The target is the riboflavin biosynthesis acetyltransferase RibT from Pediococcus stilesii.

Target sequence: MLVKYSESKKQIAMGLLSMVKEFNTIEVVQLVLGRFSKKNRQIYLERRNGTYIGIVMIILEEDCLVIERMAFIANEETVFNENEIIRSLKSIYPDRRIMGSLKTSAIIERFEMGQVNED

Starting antibody Fv: VH: QVQLQQSGPEVVKPGASVKMSCKASGYTFTGYNMHWVRQKPGQGLDWIGYIFTKFGTTDYDEKFKGKATLTSDTSTSTAYMELSSLRSEDTAVYYCARTLLGSFGEFIFAYWGQGTLVTVSS VL: DIVMTQSPDSLAVSLGERVTMNCKSSQSLDEGNSGKSLLAWYQQKPGQSPKLLIYWASTRASGVPDRFSGSGSGTDFTLTISSVQAEDVAVYYCQQDYDGATFGGGTKLEIK

Here is the predicted structure of the unmutated complex.
Amino acid sequence: MLVKYSESKKQIAMGLLSMVKEFNTIEVVQLVLGRFSKKNRQIYLERRNGTYIGIVMIILEEDCLVIERMAFIANEETVFNENEIIRSLKSIYPDRRIMGSLKTSAIIERFEMGQVNED
Amino acid sequence: QVQLQQSGPEVVKPGASVKMSCKASGYTFTGYNMHWVRQKPGQGLDWIGYIFTKFGTTDYDEKFKGKATLTSDTSTSTAYMELSSLRSEDTAVYYCARTLLGSFGEFIFAYWGQGTLVTVSS
Amino acid sequence: DIVMTQSPDSLAVSLGERVTMNCKSSQSLDEGNSGKSLLAWYQQKPGQSPKLLIYWASTRASGVPDRFSGSGSGTDFTLTISSVQAEDVAVYYCQQDYDGATFGGGTKLEIK
């Protein structure tokens, strides 16, 4: 279940982003999270049975939604969990085409290929 | 088996600071966050804030920013709260509380310390 | 900020009676369409620390007697004690964890 980010969840969000290997200090994570506060940007947390297992950072355009970044706690970075986040975003933004960034394009490609088999 | 043992009562003068402790046992300290809650005499519960024990980072309710400072020592499994510039209206019992779920869990408080009474008297 | 309002402030009942107490939030606490609401109930007996009774509006915490039940969704929640016992003398607090953590003002339960 995607839950919209709020400042009360900042430390949880920072913890999730710290799982990204490129983000090797809390200061880098703070910078990444702070820069994502621009007007057309949204942050969601994936909550499952009371635990925030993942974070997704998106950019909203008129007719599309770009998934800029996903991160998960240890052992939760799975194709199933990635696909559940994408399905949730499609439900929240039904009129927008979902697109990947340089960092998430493979996730989107796997989801699109899997759609033929699941549907 | 989860236990939270808080430091004893404090009597202090207005303007002073106090630092209280919450020693955790029966679980992996950095696997769960530590929250603090105030209860004034005869009144309800006020959430103060928490420490994300894995990173030592903190967050506070707005009315406690500048009043409360949360720290921890992972080597002793102990959380601390320091209250500064104390006034008579800061007289209360202060509880530490651990969440039901791990560090990335919801704020459901399953385990509570016995409370530390802070009395601010002139 | 989410405001939590409890009612009544206090009530007194006889042993064995059914008791209900209410908690209202200033905004919905529902977790989407999951069927869960992000609301917990705590019991605080005289001279004791709070004890978790209910979470997710209706899930009973481990070791809590069956006579305690929670219900409700959206902004309106109820704690029910089906047959009040002497040891149930306490103040009962609701708490939202939808955005931060906010407690209600409490409902004091007494035995007549």

All structures and effects here are computational predictions, not measurements. Numbering is sequential along each chain, with H: marking heavy-chain residues, L: light-chain residues and no prefix the target's.

The first mutant is H:Leu101→Arg/H:Phe104→Leu, both in CDR-H3. In the parent, meaning the best design so far, H:Leu101 rests on Gly50, while H:Phe104 contacts Gly15, Leu16 and Ile73 and forms a backbone hydrogen bond with Tyr52. Predicted affinity is essentially unchanged, and the parent stays. The leucine loses Ile73 and the arginine hydrogen-bonds to the Asn49 backbone, so gains and losses may cancel.

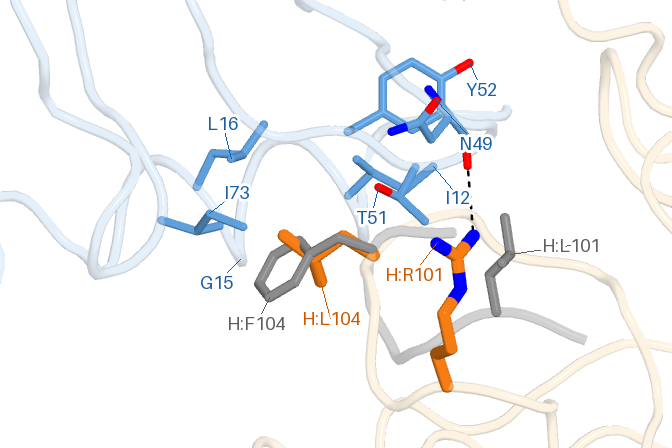
H:Leu101→Arg/H:Phe104→Leu near Gly15, Leu16, Asn49 and Ile73, with old side chains gray, new ones orange and target residues blue. In every panel, a dashed line is a polar contact in that particular model; some don't hold up in repeat predictions, and the text doesn't count them.

H:Leu101→Phe/L:Gly32→Arg changes the leucine on Gly50 and a CDR-L1 glycine that grazes Met1. The pair is predicted to impair binding and is dropped. The phenylalanine still meets Gly50 and the arginine reaches Ile92, so the contacts do not explain the decline.

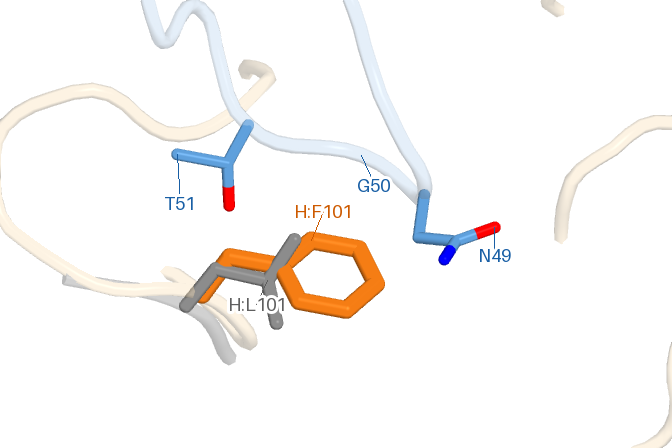
H:Leu101→Phe beside Asn49, Gly50 and Thr51.

H:Gly105→Asn adds a side chain where CDR-H3 brushes Ile12, Gly50, Thr51 and Tyr52. The modelled interface deteriorates sharply, leaving no reliable binding mode, and the glycine stays. Both neighbors hydrogen-bond to the target's backbone, which probably requires glycine's small size or unusual backbone angles here.

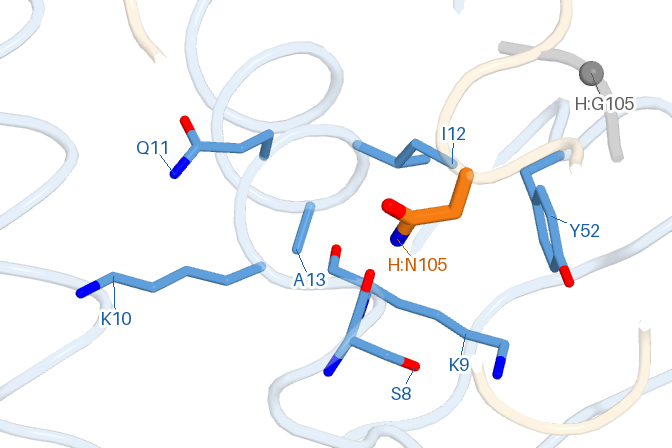
H:Gly105→Asn overlaid on the parent's pose, near Ile12 and Tyr52.

H:Phe104→Ile/L:Trp56→Thr replaces the ring on Gly15, Leu16 and Ile73 and the CDR-L2 ring on Asn49. Predicted affinity decreases steeply, and neither mutation is kept. The complex cannot be placed with confidence, perhaps because two broad packing surfaces shrink at once.

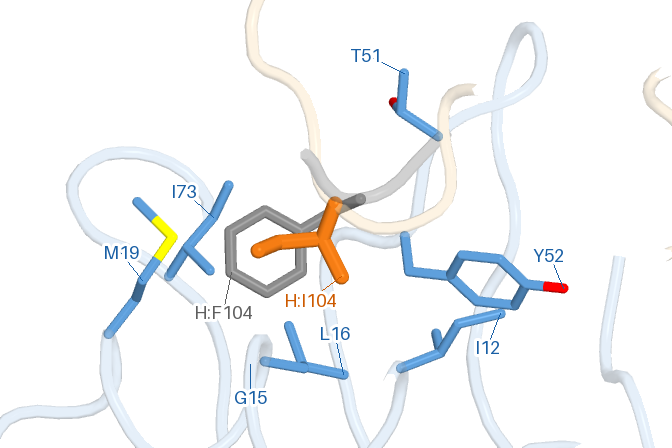
H:Phe104→Ile among Gly15, Leu16, Met19 and Ile73.

In H:Thr58→Ile/L:Gly100→Ala, both original residues form hydrogen bonds through their backbones, to Gln11 and Ser8 respectively. The modelled interface holds about level, so the parent remains. The isoleucine keeps its bond, as a backbone contact can after a side-chain swap, while the alanine only skims Ser8.

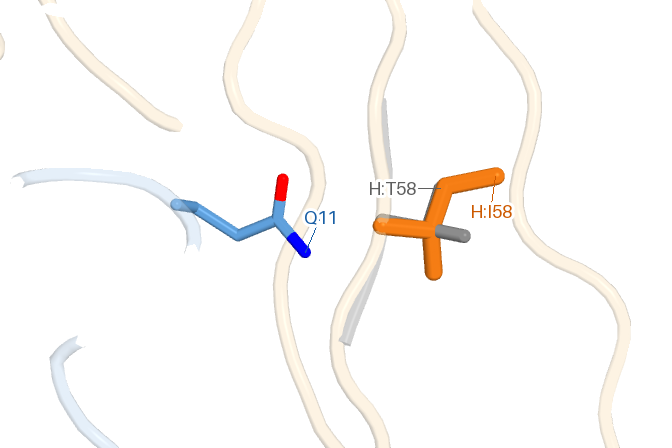
H:Thr58→Ile next to Gln11.

H:Leu101→Thr/L:Asn33→Tyr alters the contact with Gly50 and an asparagine at the fringe of Met1. This is expected to hurt badly and is discarded. With no dependable pose, lost packing at one site cannot be distinguished from crowding at the other.

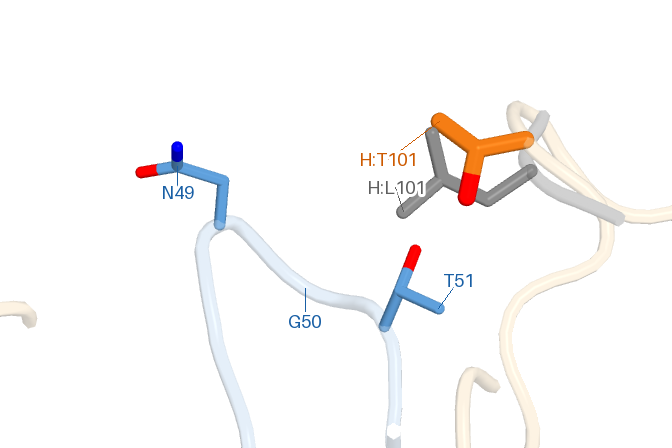
H:Leu101→Thr overlaid on the parent's pose, by Asn49, Gly50 and Thr51.

H:Glu106→Asp shortens a CDR-H3 residue that lies against Arg47 and Gly50, forming a salt bridge with the first and a backbone hydrogen bond with the second. Predicted affinity increases, and this mutant becomes the parent. Both bonds survive, although the packing on Arg47 and a hydrogen bond from L:Lys36 to Asn49 disappear. With one fewer rotatable bond, aspartate may hold the same charge pair at a lower entropic cost.

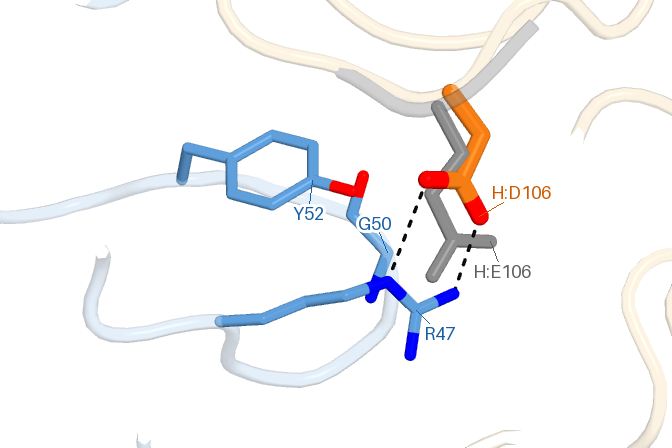
H:Glu106→Asp with Arg47, Gly50 and Tyr52.

H:Phe55→Ile/H:Ser103→Asp changes a CDR-H2 ring lying on Gly15, Ser18 and Ile26, and a serine just touching Ile12. The modelled interface deteriorates, so the parent stands. The isoleucine trades Gly15 and Ser18 for Met14, and the aspartate brings charge close to nonpolar Ile12. Either could be the cost.

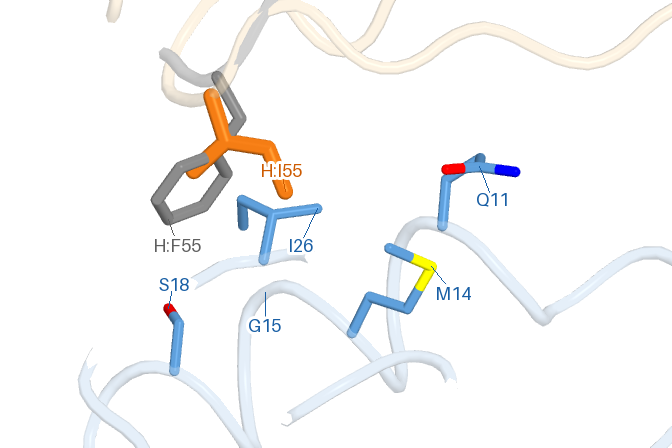
H:Phe55→Ile near Met14, Gly15, Ser18 and Ile26.

H:Phe52→Ile/H:Ser103→Phe removes the ring covering Gln11 and Ile12 and installs one at the edge of Ile12. The mutant is predicted to impair binding severely and is set aside. No credible complex emerges, which suggests that the new ring cannot stand in for the old.

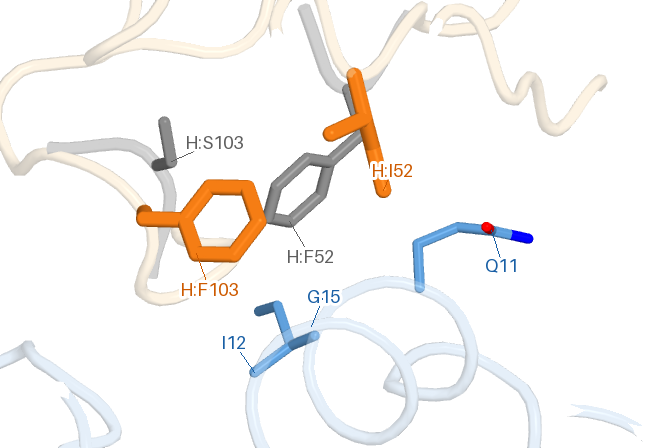
H:Phe52→Ile/H:Ser103→Phe overlaid on the parent's pose, around Gln11, Ile12 and Gly15.

H:Phe104→Met acts alone on the ring, which in this parent touches Gly15, Leu16, Met19 and Ile73. Predicted affinity decreases, and phenylalanine is retained. Methionine keeps Gly15 and the backbone bond to Tyr52 and picks up Ile12, but gives up Leu16, Met19 and Ile73. A slim, flexible chain apparently fills this hydrophobic site less well than a flat ring.

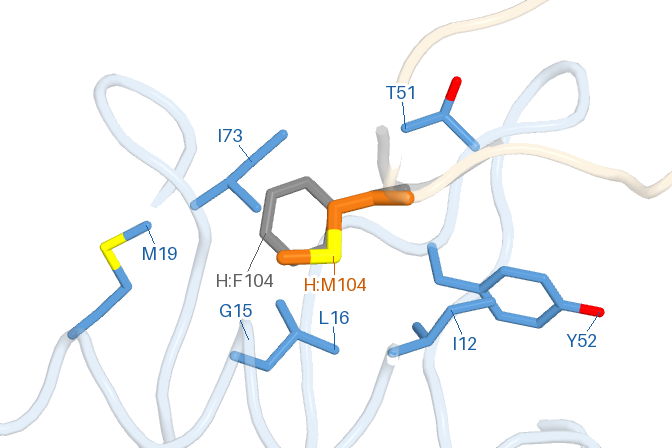
H:Phe104→Met among Ile12, Gly15, Leu16, Met19 and Ile73.

H:Phe52→Val/H:Asp106→Glu shrinks the residue on Gln11 and Ile12 and restores the original partner of Arg47. It is expected to hurt greatly and is not adopted. The pose becomes uncertain, and since glutamate supported a defined complex earlier, the missing ring is the likelier main cause.

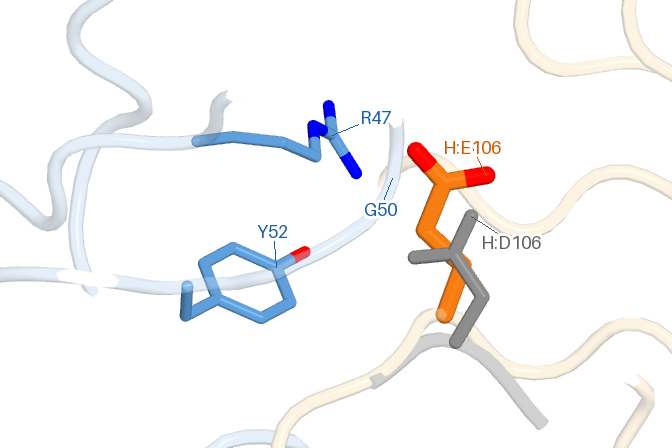
H:Asp106→Glu with Arg47, Gly50 and Tyr52.

H:Phe55→Tyr/L:Glu31→Leu adds a hydroxyl to the ring on Gly15, Ser18 and Ile26, and replaces an acid that contacts Met1 and forms a salt bridge with Arg47. Predicted affinity decreases markedly, leaving the parent in place. No trustworthy pose results; the lost charge or an ill-fitting hydroxyl could be responsible.

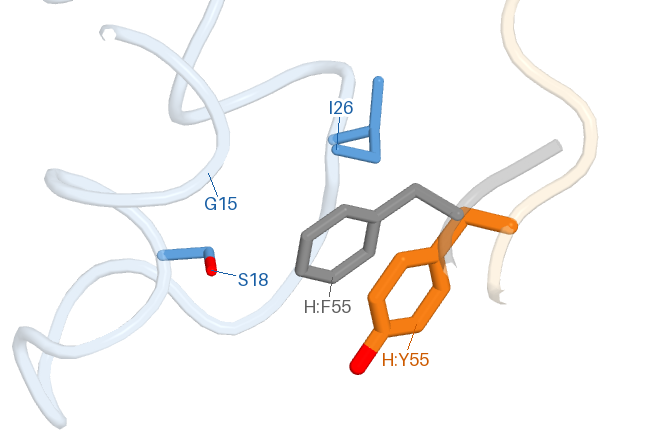
H:Phe55→Tyr overlaid on the parent's pose, by Gly15, Ser18 and Ile26.

L:Leu38→Met/L:Asp99→Glu changes a CDR-L1 residue resting on Arg47 and a CDR-L3 residue hydrogen-bonded to Ser8. The modelled interface improves, and both mutations are carried forward. Methionine stays on Arg47, the glutamate only grazes Ser8 and Lys9, and L:Glu31 shifts from Met1 to Val3 and loses its salt bridge in this model. These contacts offer no clear reason for the gain.

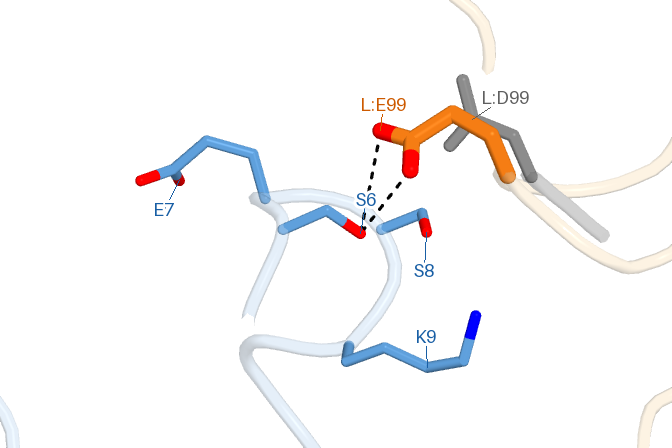
L:Asp99→Glu beside Ser6, Glu7, Ser8 and Lys9.

H:Phe55→Met/H:Ser103→Ile replaces the ring now on Gly15 and Ser18 and the serine bordering Ile12. The pair is predicted to improve binding and gives the new parent. Methionine spans Met14, Ser18 and Ile26, H:Phe52 gains Gly15, and the isoleucine touches Ile12 only lightly. A flexible nonpolar chain may follow this helical surface better, though neither mutation is tested alone.

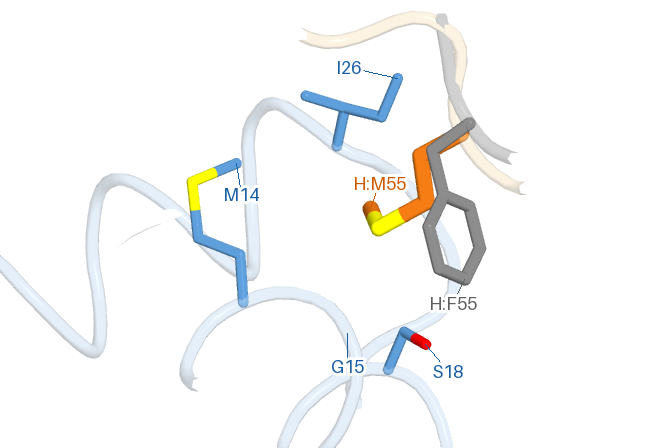
H:Phe55→Met against Met14, Gly15, Ser18 and Ile26.

H:Thr57→Ile/L:Glu31→Ser alters two polar contacts. The threonine hydrogen-bonds to Gln11 and touches Ile26, while the glutamate lies on Val3 and Arg47, with its salt bridge present again in this parent. The modelled interface deteriorates substantially, and the mutant is dropped. Isoleucine meets Gln11, Met14 and Ile26 without the hydrogen bond, serine offers Arg47 only a neutral hydrogen bond, and H:Phe52 loses Ile12. The added packing seems a poor trade for the polar pairings.

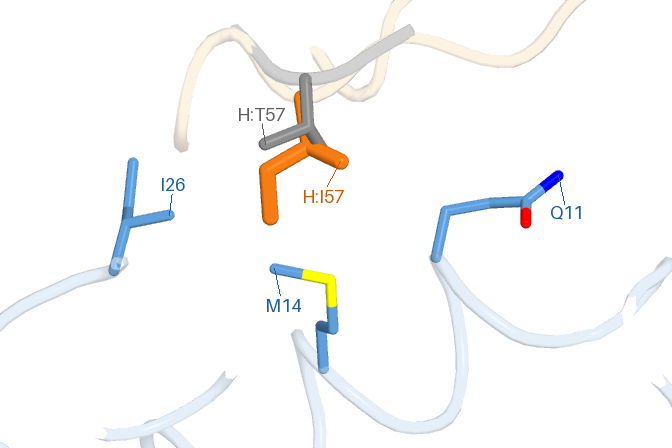
H:Thr57→Ile near Gln11, Met14 and Ile26.

H:Phe104→Leu/L:Lys36→Tyr changes the ring on Gly15, Leu16, Met19 and Ile73, along with a lysine that has no consistent target contact. A large decrease in predicted affinity follows, and the parent stays. The binding mode is unresolved. Leucine was tolerated alongside H:Arg101 in the first mutant, so the tyrosine or the altered background may contribute.

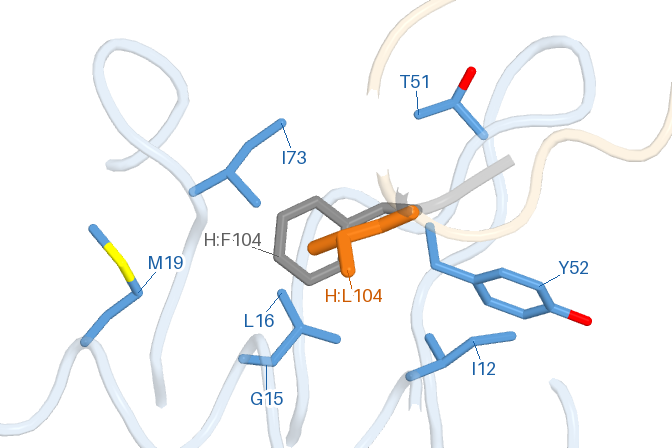
H:Phe104→Leu among Gly15, Leu16, Met19 and Ile73.

H:Phe104→Leu/L:Glu31→Leu combines the same ring replacement with removal of the acid on Val3 and Arg47. This is expected to hurt heavily and is not kept. The complex has no reliable pose, plausibly because hydrophobic packing and a salt bridge are weakened together.

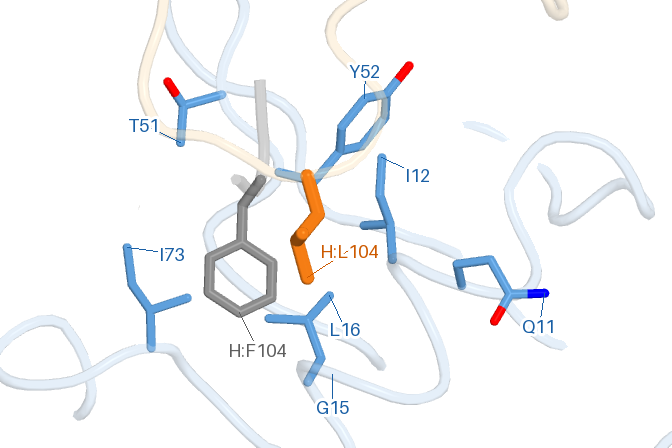
H:Phe104→Leu overlaid on the parent's pose, near Gly15, Leu16, Tyr52 and Ile73.

The best design is therefore H:Phe55→Met/H:Ser103→Ile/H:Glu106→Asp/L:Leu38→Met/L:Asp99→Glu, with a confidently modelled interface and far higher predicted affinity than the start.

Final sequence: VH: QVQLQQSGPEVVKPGASVKMSCKASGYTFTGYNMHWVRQKPGQGLDWIGYIFTKMGTTDYDEKFKGKATLTSDTSTSTAYMELSSLRSEDTAVYYCARTLLGIFGDFIFAYWGQGTLVTVSS VL: DIVMTQSPDSLAVSLGERVTMNCKSSQSLDEGNSGKSMLAWYQQKPGQSPKLLIYWASTRASGVPDRFSGSGSGTDFTLTISSVQAEDVAVYYCQQDYEGATFGGGTKLEIK

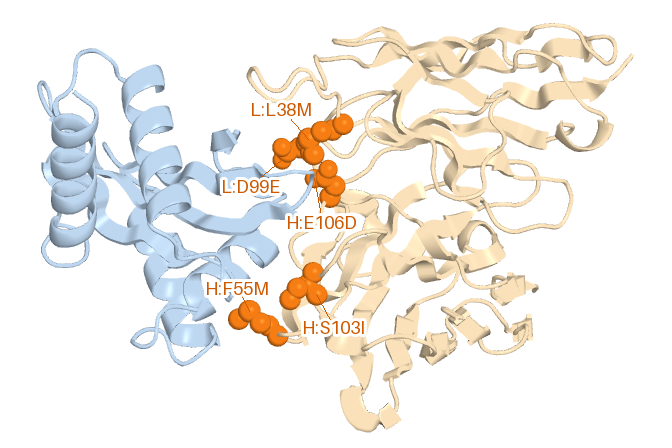
The whole final complex, with the target pale blue, the binder pale orange and side chains that differ from the start as orange spheres.

On the target's helical face, the predictions favor shaped hydrophobic packing: H:Phe104 on Gly15, Leu16, Met19 and Ile73, H:Phe52 on Gln11, Ile12 and Gly15, and flexible H:Met55 across Met14, Ser18 and Ile26, with nonpolar H:Ile103 accepted near Ile12. Gln11 takes hydrogen bonds from H:Thr57 and the H:Thr58 backbone.

Around Arg47 they favor two acids, the short H:Asp106 and L:Glu31, with L:Met38 packed alongside. H:Leu101 and L:Trp56 cover the Asn49–Gly50 loop, while L:Glu99 hydrogen-bonds to Ser6 and Ser8 in the final model. H:Gly105 is best left between the backbone bonds to Tyr52 and Gly50.

The predictions argue against adding a side chain at H:Gly105 or swapping H:Phe104 for methionine. They also disfavor shrinking H:Phe52 or neutralizing L:Glu31, although that evidence comes only from paired mutations.